# Fitting a minibinder to a MerR-type helix-turn-helix domain

Let's begin with an arginine. It projects from a target helix, and our starting binder meets it with both acidic side chains and the backbone of a loop. The target is an HTH merR-type domain-containing protein from Thermoclostridium stercorarium, and the binder is 79 residues long.

Here is the target: MTVKSDFVPLSKAVEILGVSQSTLYRYEKAGLIKAYRTAGGHRRFSVDELSLFLEKMRNGDFSNCNAQKQLTGLRTQ

And here is the starting design: PSVEEAQDRIDDIAHELFIFVDALNPNVDMNFYMYEEDGRLRVYESVDYDKLSPSQRALARAKFDAARREAYAIIRAAQ

Predicted complex (target, then binder):
Amino acid sequence: MTVKSDFVPLSKAVEILGVSQSTLYRYEKAGLIKAYRTAGGHRRFSVDELSLFLEKMRNGDFSNCNAQKQLTGLRTQ
Amino acid sequence: PSVEEAQDRIDDIAHELFIFVDALNPNVDMNFYMYEEDGRLRVYESVDYDKLSPSQRALARAKFDAARREAYAIIRAAQ
């Protein structure tokens, strides 16, 4: 049996990440999280990708220079 | 409408609210989404009003109040 990644709507993605909905939208705009679209144009998020993002945030392990610069730029000073 | 259709329609409303709030102040956090609690469909909403001017708060409150009414009309039609 092939286990496929579950896709979840916005409300579940917000719950998984523990951030506000607006923060999730801003992560998407910054290219840090990919929002997949249904045929009707509605956002879905991969549970596996959300989990990986959380792991990278907790560990601070961003090897992608562009992603690291975007996250640094998202911090308020 | 189905529950899935209600979810999608409420997500459309939420995105419109985000565009509005972000245009006022990109540092303001907000939420507007449907969830299920004890077999009931409900809407969670929040806005960081402290970062908005008094006139911006009035505009945002009017927008969110209208959106909440629309969302609950959608929910009632789906139940």
């Amino acid at each position: 049996m092939t286990v496929k990644s579950d896709f979840v709507p916005l409300s579940k993605a917000v719950e998984i990440l523990g951030v506000s909905q607006s923060t999730l939208y801003r992560y998407e705009k910054a290219g840090l999280i990919k929002a997949y679209r249904t045929a009707g144009g509605h956002r879905r998020f991969s549970v596996d990708e959300l989990s990986l993002f959380l792991e990278k945030m907790r560990n601070g392990d961003f090897s992608n220079c562009n992603a690291q610069k975007q996250l640094t730029g998202l911090r308020t000073q | 409408p189905s529950v899935e259709e209600a979810q999608d329609r409420i997500d459309d409303i939420a995105h419109e609210l985000f565009i509005f709030v972000d245009a006022l102040n990109p540092n303001v956090d907000m939420n507007f989404y449907m969830y299920e609690e004890d077999g009931r469909l409900r809407v969670y909403e929040s806005v960081d009003y402290d970062k908005l001017s008094p006139s911006q708060r009035a505009l945002a409150r009017a927008k969110f109040d209208a959106a909440r009414r629309e969302a609950y009309a959608i929910i009632r039609a789906a139940q």

Every structure and every effect on binding here is computed, not measured. We make each variant from the reference, the best design so far, and carry its mutations forward only if it improves on that reference.

## 1. A14K

We start in the binder's first helix, where Ala14 just grazes target Gln21 and Tyr25. With A14K, the predicted effect is strongly negative. The binder can no longer be placed reliably, so we can only suspect that lysine lacks room here.

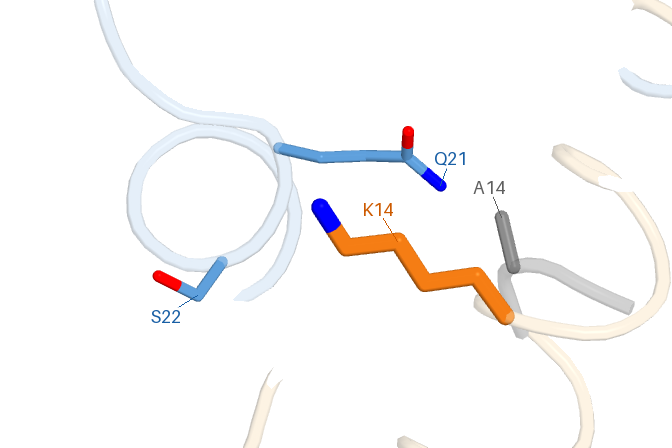
A14K beside target Gln21 and Ser22, with the old side chain gray, the new one orange and target residues blue. In every panel, a dashed line is a polar contact in that particular model; the text follows the consensus of the predictions, so the two can differ.

## 2. N31H

On the binder's first strand, Asn31 rests against target Ser20 and hydrogen-bonds to the Gln21 backbone. N31H is disfavored by the calculation. Histidine keeps the packing but loses the hydrogen bond, perhaps because its ring cannot match the amide's geometry.

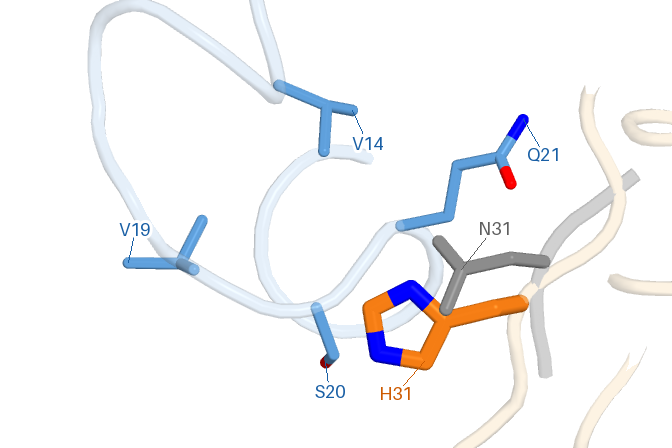
N31H with target Val14, Val19, Ser20 and Gln21.

## 3. D11E/D22E

Next, D11E/D22E lengthens two acids on the first helix. Asp11 skims target Pro9, Leu10 and Tyr25, while Asp22 forms salt bridges with Arg26 and Lys29. The prediction is essentially unchanged. Glu11 settles against Leu10, and Glu22 makes no lasting contact. These changes may cancel, or both may matter little.

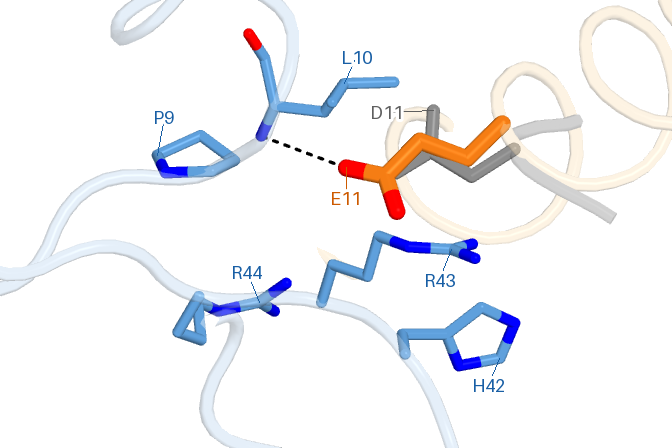
D11E with target Pro9, Leu10, His42, Arg43 and Arg44.

## 4. F18L

Binder Phe18 lies across Ser22, Tyr25 and Arg26 of the target helix. F18L brings a predicted loss. Leucine touches Gln21, Ser22 and Tyr25 but misses Arg26, our opening arginine. A broad aromatic face probably covers this surface better than a smaller, branched side chain.

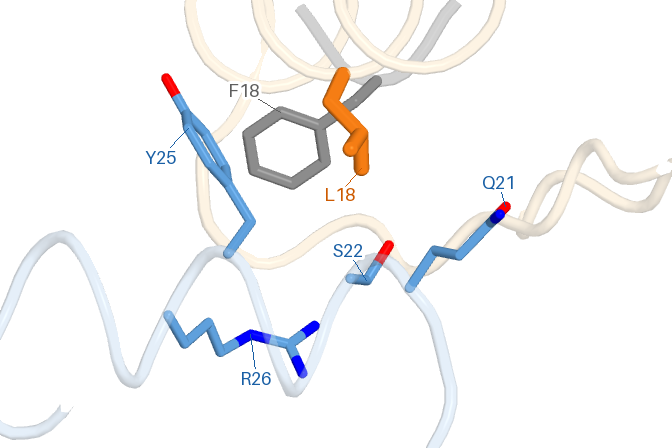
F18L against target Gln21, Ser22, Tyr25 and Arg26.

## 5. D22E

Now we take D22E alone, changing the aspartate that pairs with target Arg26 and Lys29. The predicted effect is neutral. Glu22 bridges only to Lys29, which suggests that this position's link to Arg26 is dispensable.

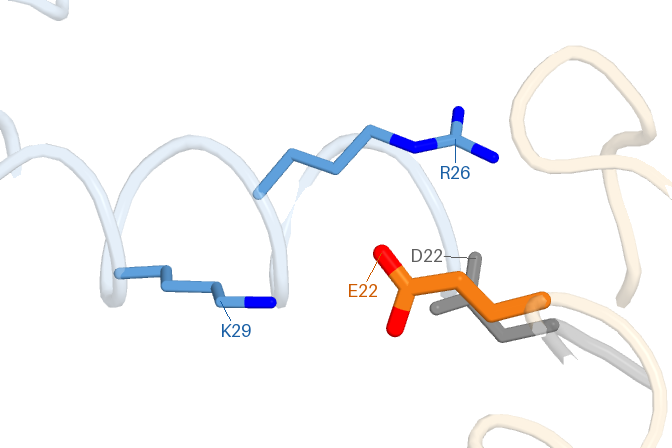
D22E with target Arg26 and Lys29.

## 6. A14T

Back at binder Ala14, in light contact with target Gln21 and Tyr25, we try A14T. The calculation disfavors it, and no dependable binding arrangement emerges. Even threonine may be too bulky, and its branching also tends to suit helices poorly.

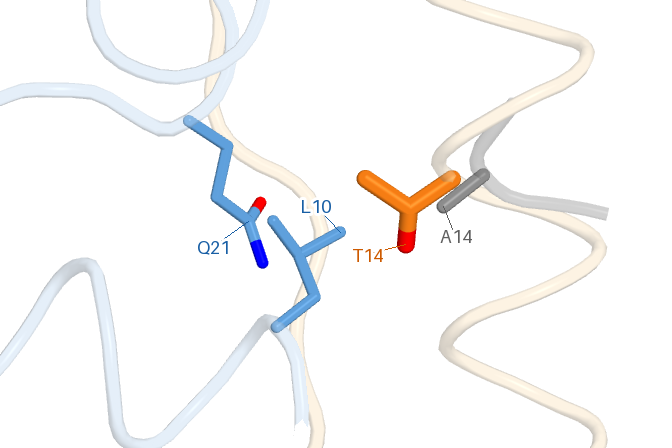
A14T near target Leu10 and Gln21.

## 7. N31D

N31D turns the amide that contacts target Ser20 and the Gln21 backbone into an acid. The result is a predicted loss. Asp31 keeps both contacts, although binder Asp29 stops packing against Ser20. Alongside the histidine result, this suggests that both asparagine's shape and its neutrality matter.

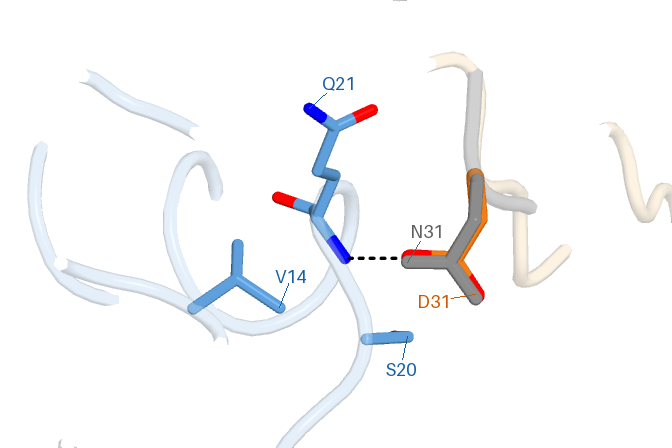
N31D with target Val14, Ser20 and Gln21.

## 8. D22W

With D22W, a large aromatic replaces the acidic partner of target Arg26 and Lys29. Here the predicted effect is negative. Trp22 only brushes Lys29, and binder His15 loses its packing against target Tyr25. Since glutamate is tolerated even without a steady salt bridge, the cost may come from bulk or from removing negative charge near a basic patch.

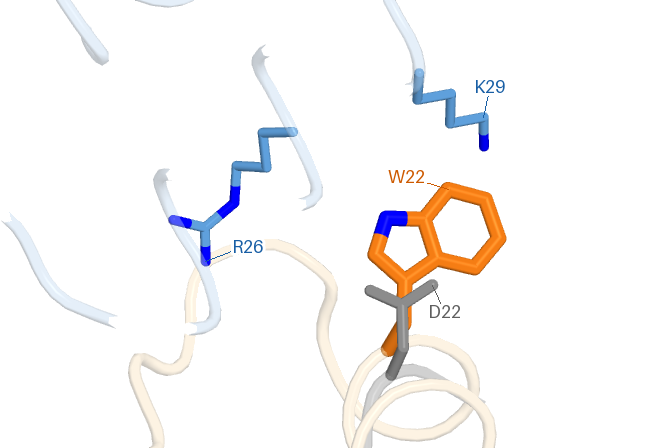
D22W beside target Arg26 and Lys29.

## 9. A14E

A14E puts an acid where alanine lightly meets target Gln21 and Tyr25. We see a large predicted loss, again without a trustworthy placement. Lysine, threonine and glutamate all lose, so the likely requirement is a small side chain, with long, charged ones especially costly.

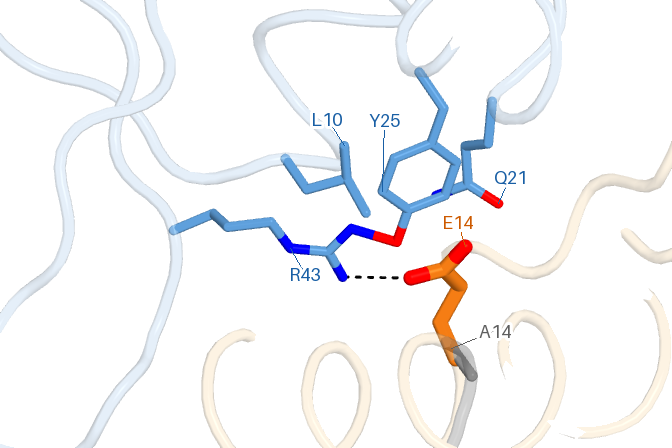
A14E among target Leu10, Gln21, Tyr25 and Arg43.

## 10. H15Y

One step along the binder helix, His15 leans on target Tyr25. H15Y is favored by the calculation and becomes the reference. Tyr15 keeps that contact and also reaches target Arg43. Its longer aromatic side chain plausibly helps by spanning the target's helix and strand.

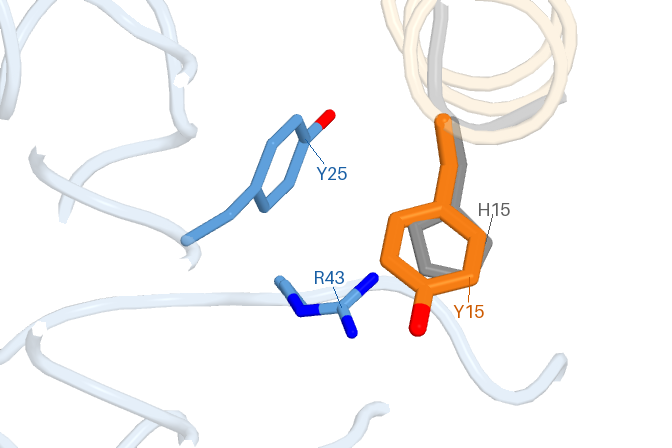
H15Y with target Tyr25 and Arg43.

## 11. D29N/M30Y

In the binder loop, Asp29 touches target Ser20, hydrogen-bonds to Ser22 and forms a salt bridge with Arg26. Its strand neighbor Met30 lies against Ser22 and pairs with the backbone of Gln21 and Ser22. For D29N/M30Y, the predicted effect is negative.

Asn29 trades the salt bridge for a hydrogen bond, while Tyr30 keeps the backbone pairing and adds contact with target Tyr25. Lost charge or added bulk could be responsible, and we cannot separate them.

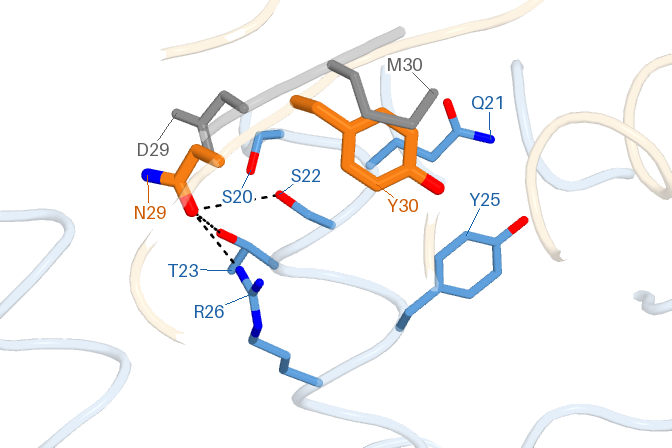
D29N/M30Y with target Ser20, Gln21, Ser22, Thr23, Tyr25 and Arg26.

## 12. I19E/Y44R

I19E/Y44R changes Ile19 in the binder's first helix and Tyr44 in its second strand, neither in sustained contact with the target. The pair gives a predicted gain, and we keep both mutations. Neither new residue engages the target, though binder Asp11 now rests on target Leu10. The benefit may be indirect, and we cannot assign it to either mutation.

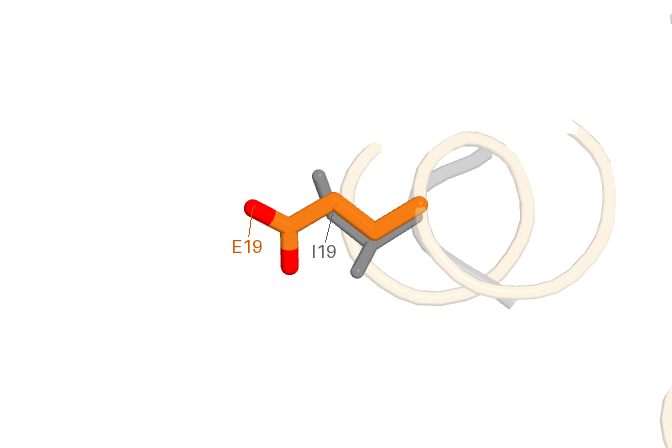
I19E, with no target residue close enough to draw.

## 13. D29L/Y33F

D29L/Y33F replaces Asp29, the partner of target Ser20, Ser22 and Arg26, and removes the hydroxyl from Tyr33, which covers Ser11, Val14 and Gln21. The calculation shows no clear preference, so the reference stays.

Leu29 makes only glancing contacts, and Phe33 retains just Gln21. But the binder shifts: its Asp12 pairs with target Arg43, and its Tyr15 reaches Leu10 and hydrogen-bonds to Glu28. These additions may offset the losses.

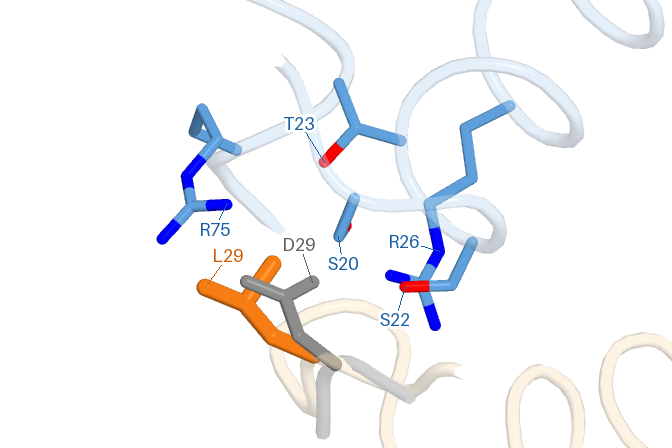
D29L with target Ser20, Ser22, Thr23, Arg26 and Arg75.

## 14. A71S

Ala71, in the binder's second helix, has no regular partner on the target. A71S produces a predicted loss. Serine finds no partner either, but binder Tyr33 loses contact with target Val14. Perhaps serine, less suited to helices, unsettles the supporting fold.

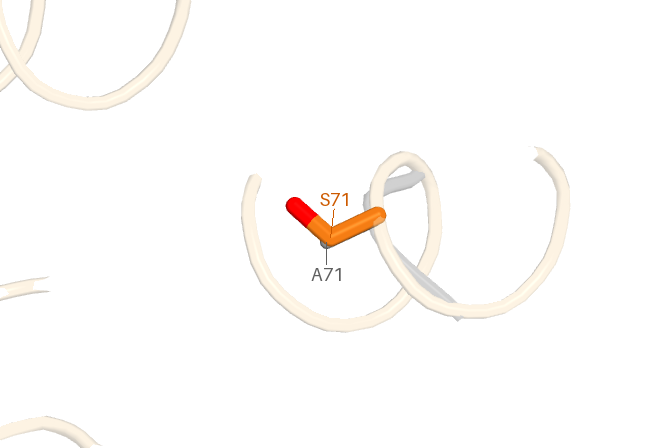
A71S, with the old binder overlaid on the new pose and no target residue near enough to show.

## 15. Q7A

Early in the first helix, binder Gln7 touches target Pro9 and, in the current reference, hydrogen-bonds to Ser11. The predicted effect of Q7A is positive, and it joins the reference. Ala7 gives up both interactions, so contacts do not explain the gain. Alanine's preference for helices might contribute.

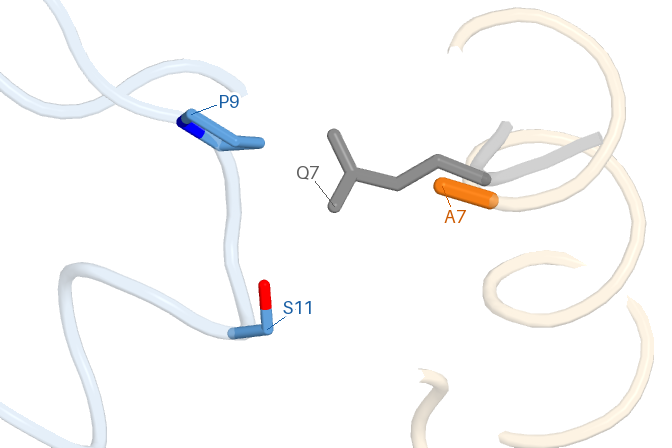
Q7A near target Pro9 and Ser11.

## 16. R9Q/D65A

R9Q/D65A removes a charge from each binder helix, at positions that do not steadily touch the target. The prediction hardly moves. Gln9 and Ala65 also stay out of the interface, which may be why the pair is tolerated.

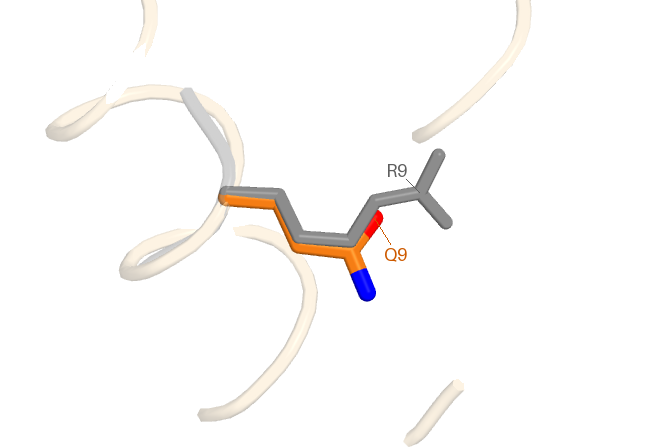
R9Q, with no target residue within drawing range.

## 17. K63A

K63A shortens Lys63, another second-helix residue without a steady target contact. This variant is disfavored by the calculation. Ala63 remains off the interface, yet the binder moves. It gains contacts with target Leu10, Gln21 and Arg43, while its Phe18 and Asp29 let go of Arg26. The lysine may help maintain the binder's shape.

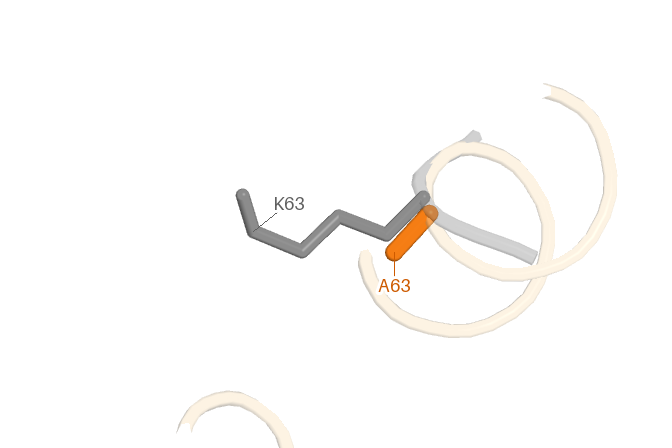
K63A, with the old binder superimposed on the new pose and no target residue close enough to draw.

## 18. V3I

Near the binder's amino terminus, Val3 makes no persistent target contact. V3I leaves the prediction about where it is, and we keep valine. Isoleucine finds no partner either, so its extra carbon apparently adds little.

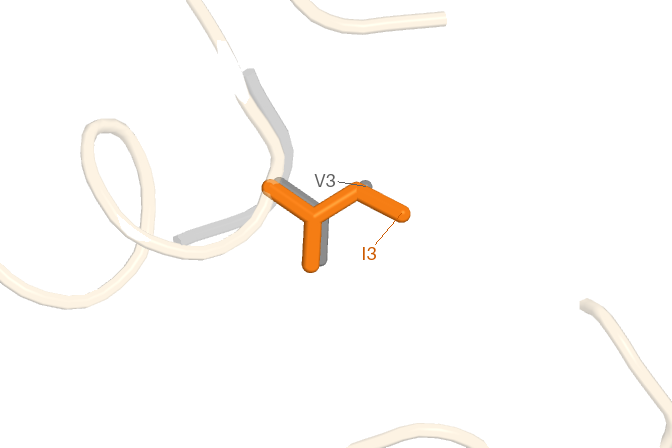
V3I, with no target residue near enough to appear.

## What this target wants

The best design is variant 15, carrying Q7A/H15Y/I19E/Y44R. It shows a large predicted gain over the start, and its interface is modelled with confidence.

Here is its sequence: PSVEEAADRIDDIAYELFEFVDALNPNVDMNFYMYEEDGRLRVRESVDYDKLSPSQRALARAKFDAARREAYAIIRAAQ

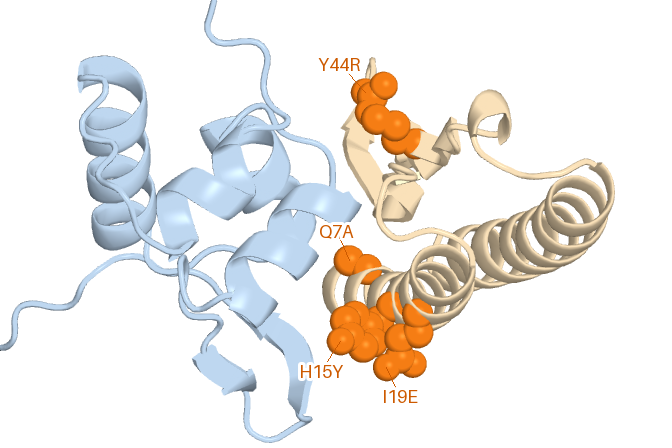
The final complex, with the target pale blue, the binder pale orange and side chains that differ from the start as orange spheres.

So what do the predictions favor? At the center, they favor aromatic side chains: binder Tyr15 across target Tyr25 and Arg43, and Phe18 over Ser22, Tyr25 and Arg26. Acids flank these rings. Binder Glu4 and Asp8 pair with target Arg44, and Asp12 hydrogen-bonds to His42, although no variant tests them. Binder Asp22 and Asp29 meet Arg26. Glutamate also serves at 22, and leucine at 29 is tolerated alongside Y33F in a shifted pose.

The binder's loop and first strand add backbone hydrogen bonds to target Gln21, Ser22 and Arg26. There, Asn31 is preferred over histidine or aspartate, and Tyr33 covers target Ser11 and Val14.

Elsewhere on the binder, the predictions favor alanine at 7 and the combination of Glu19 and Arg44. They argue against larger or charged residues at 14, tryptophan at 22 and D29N/M30Y. They also favor keeping Lys63 and Ala71, which seem to matter without steadily touching the target.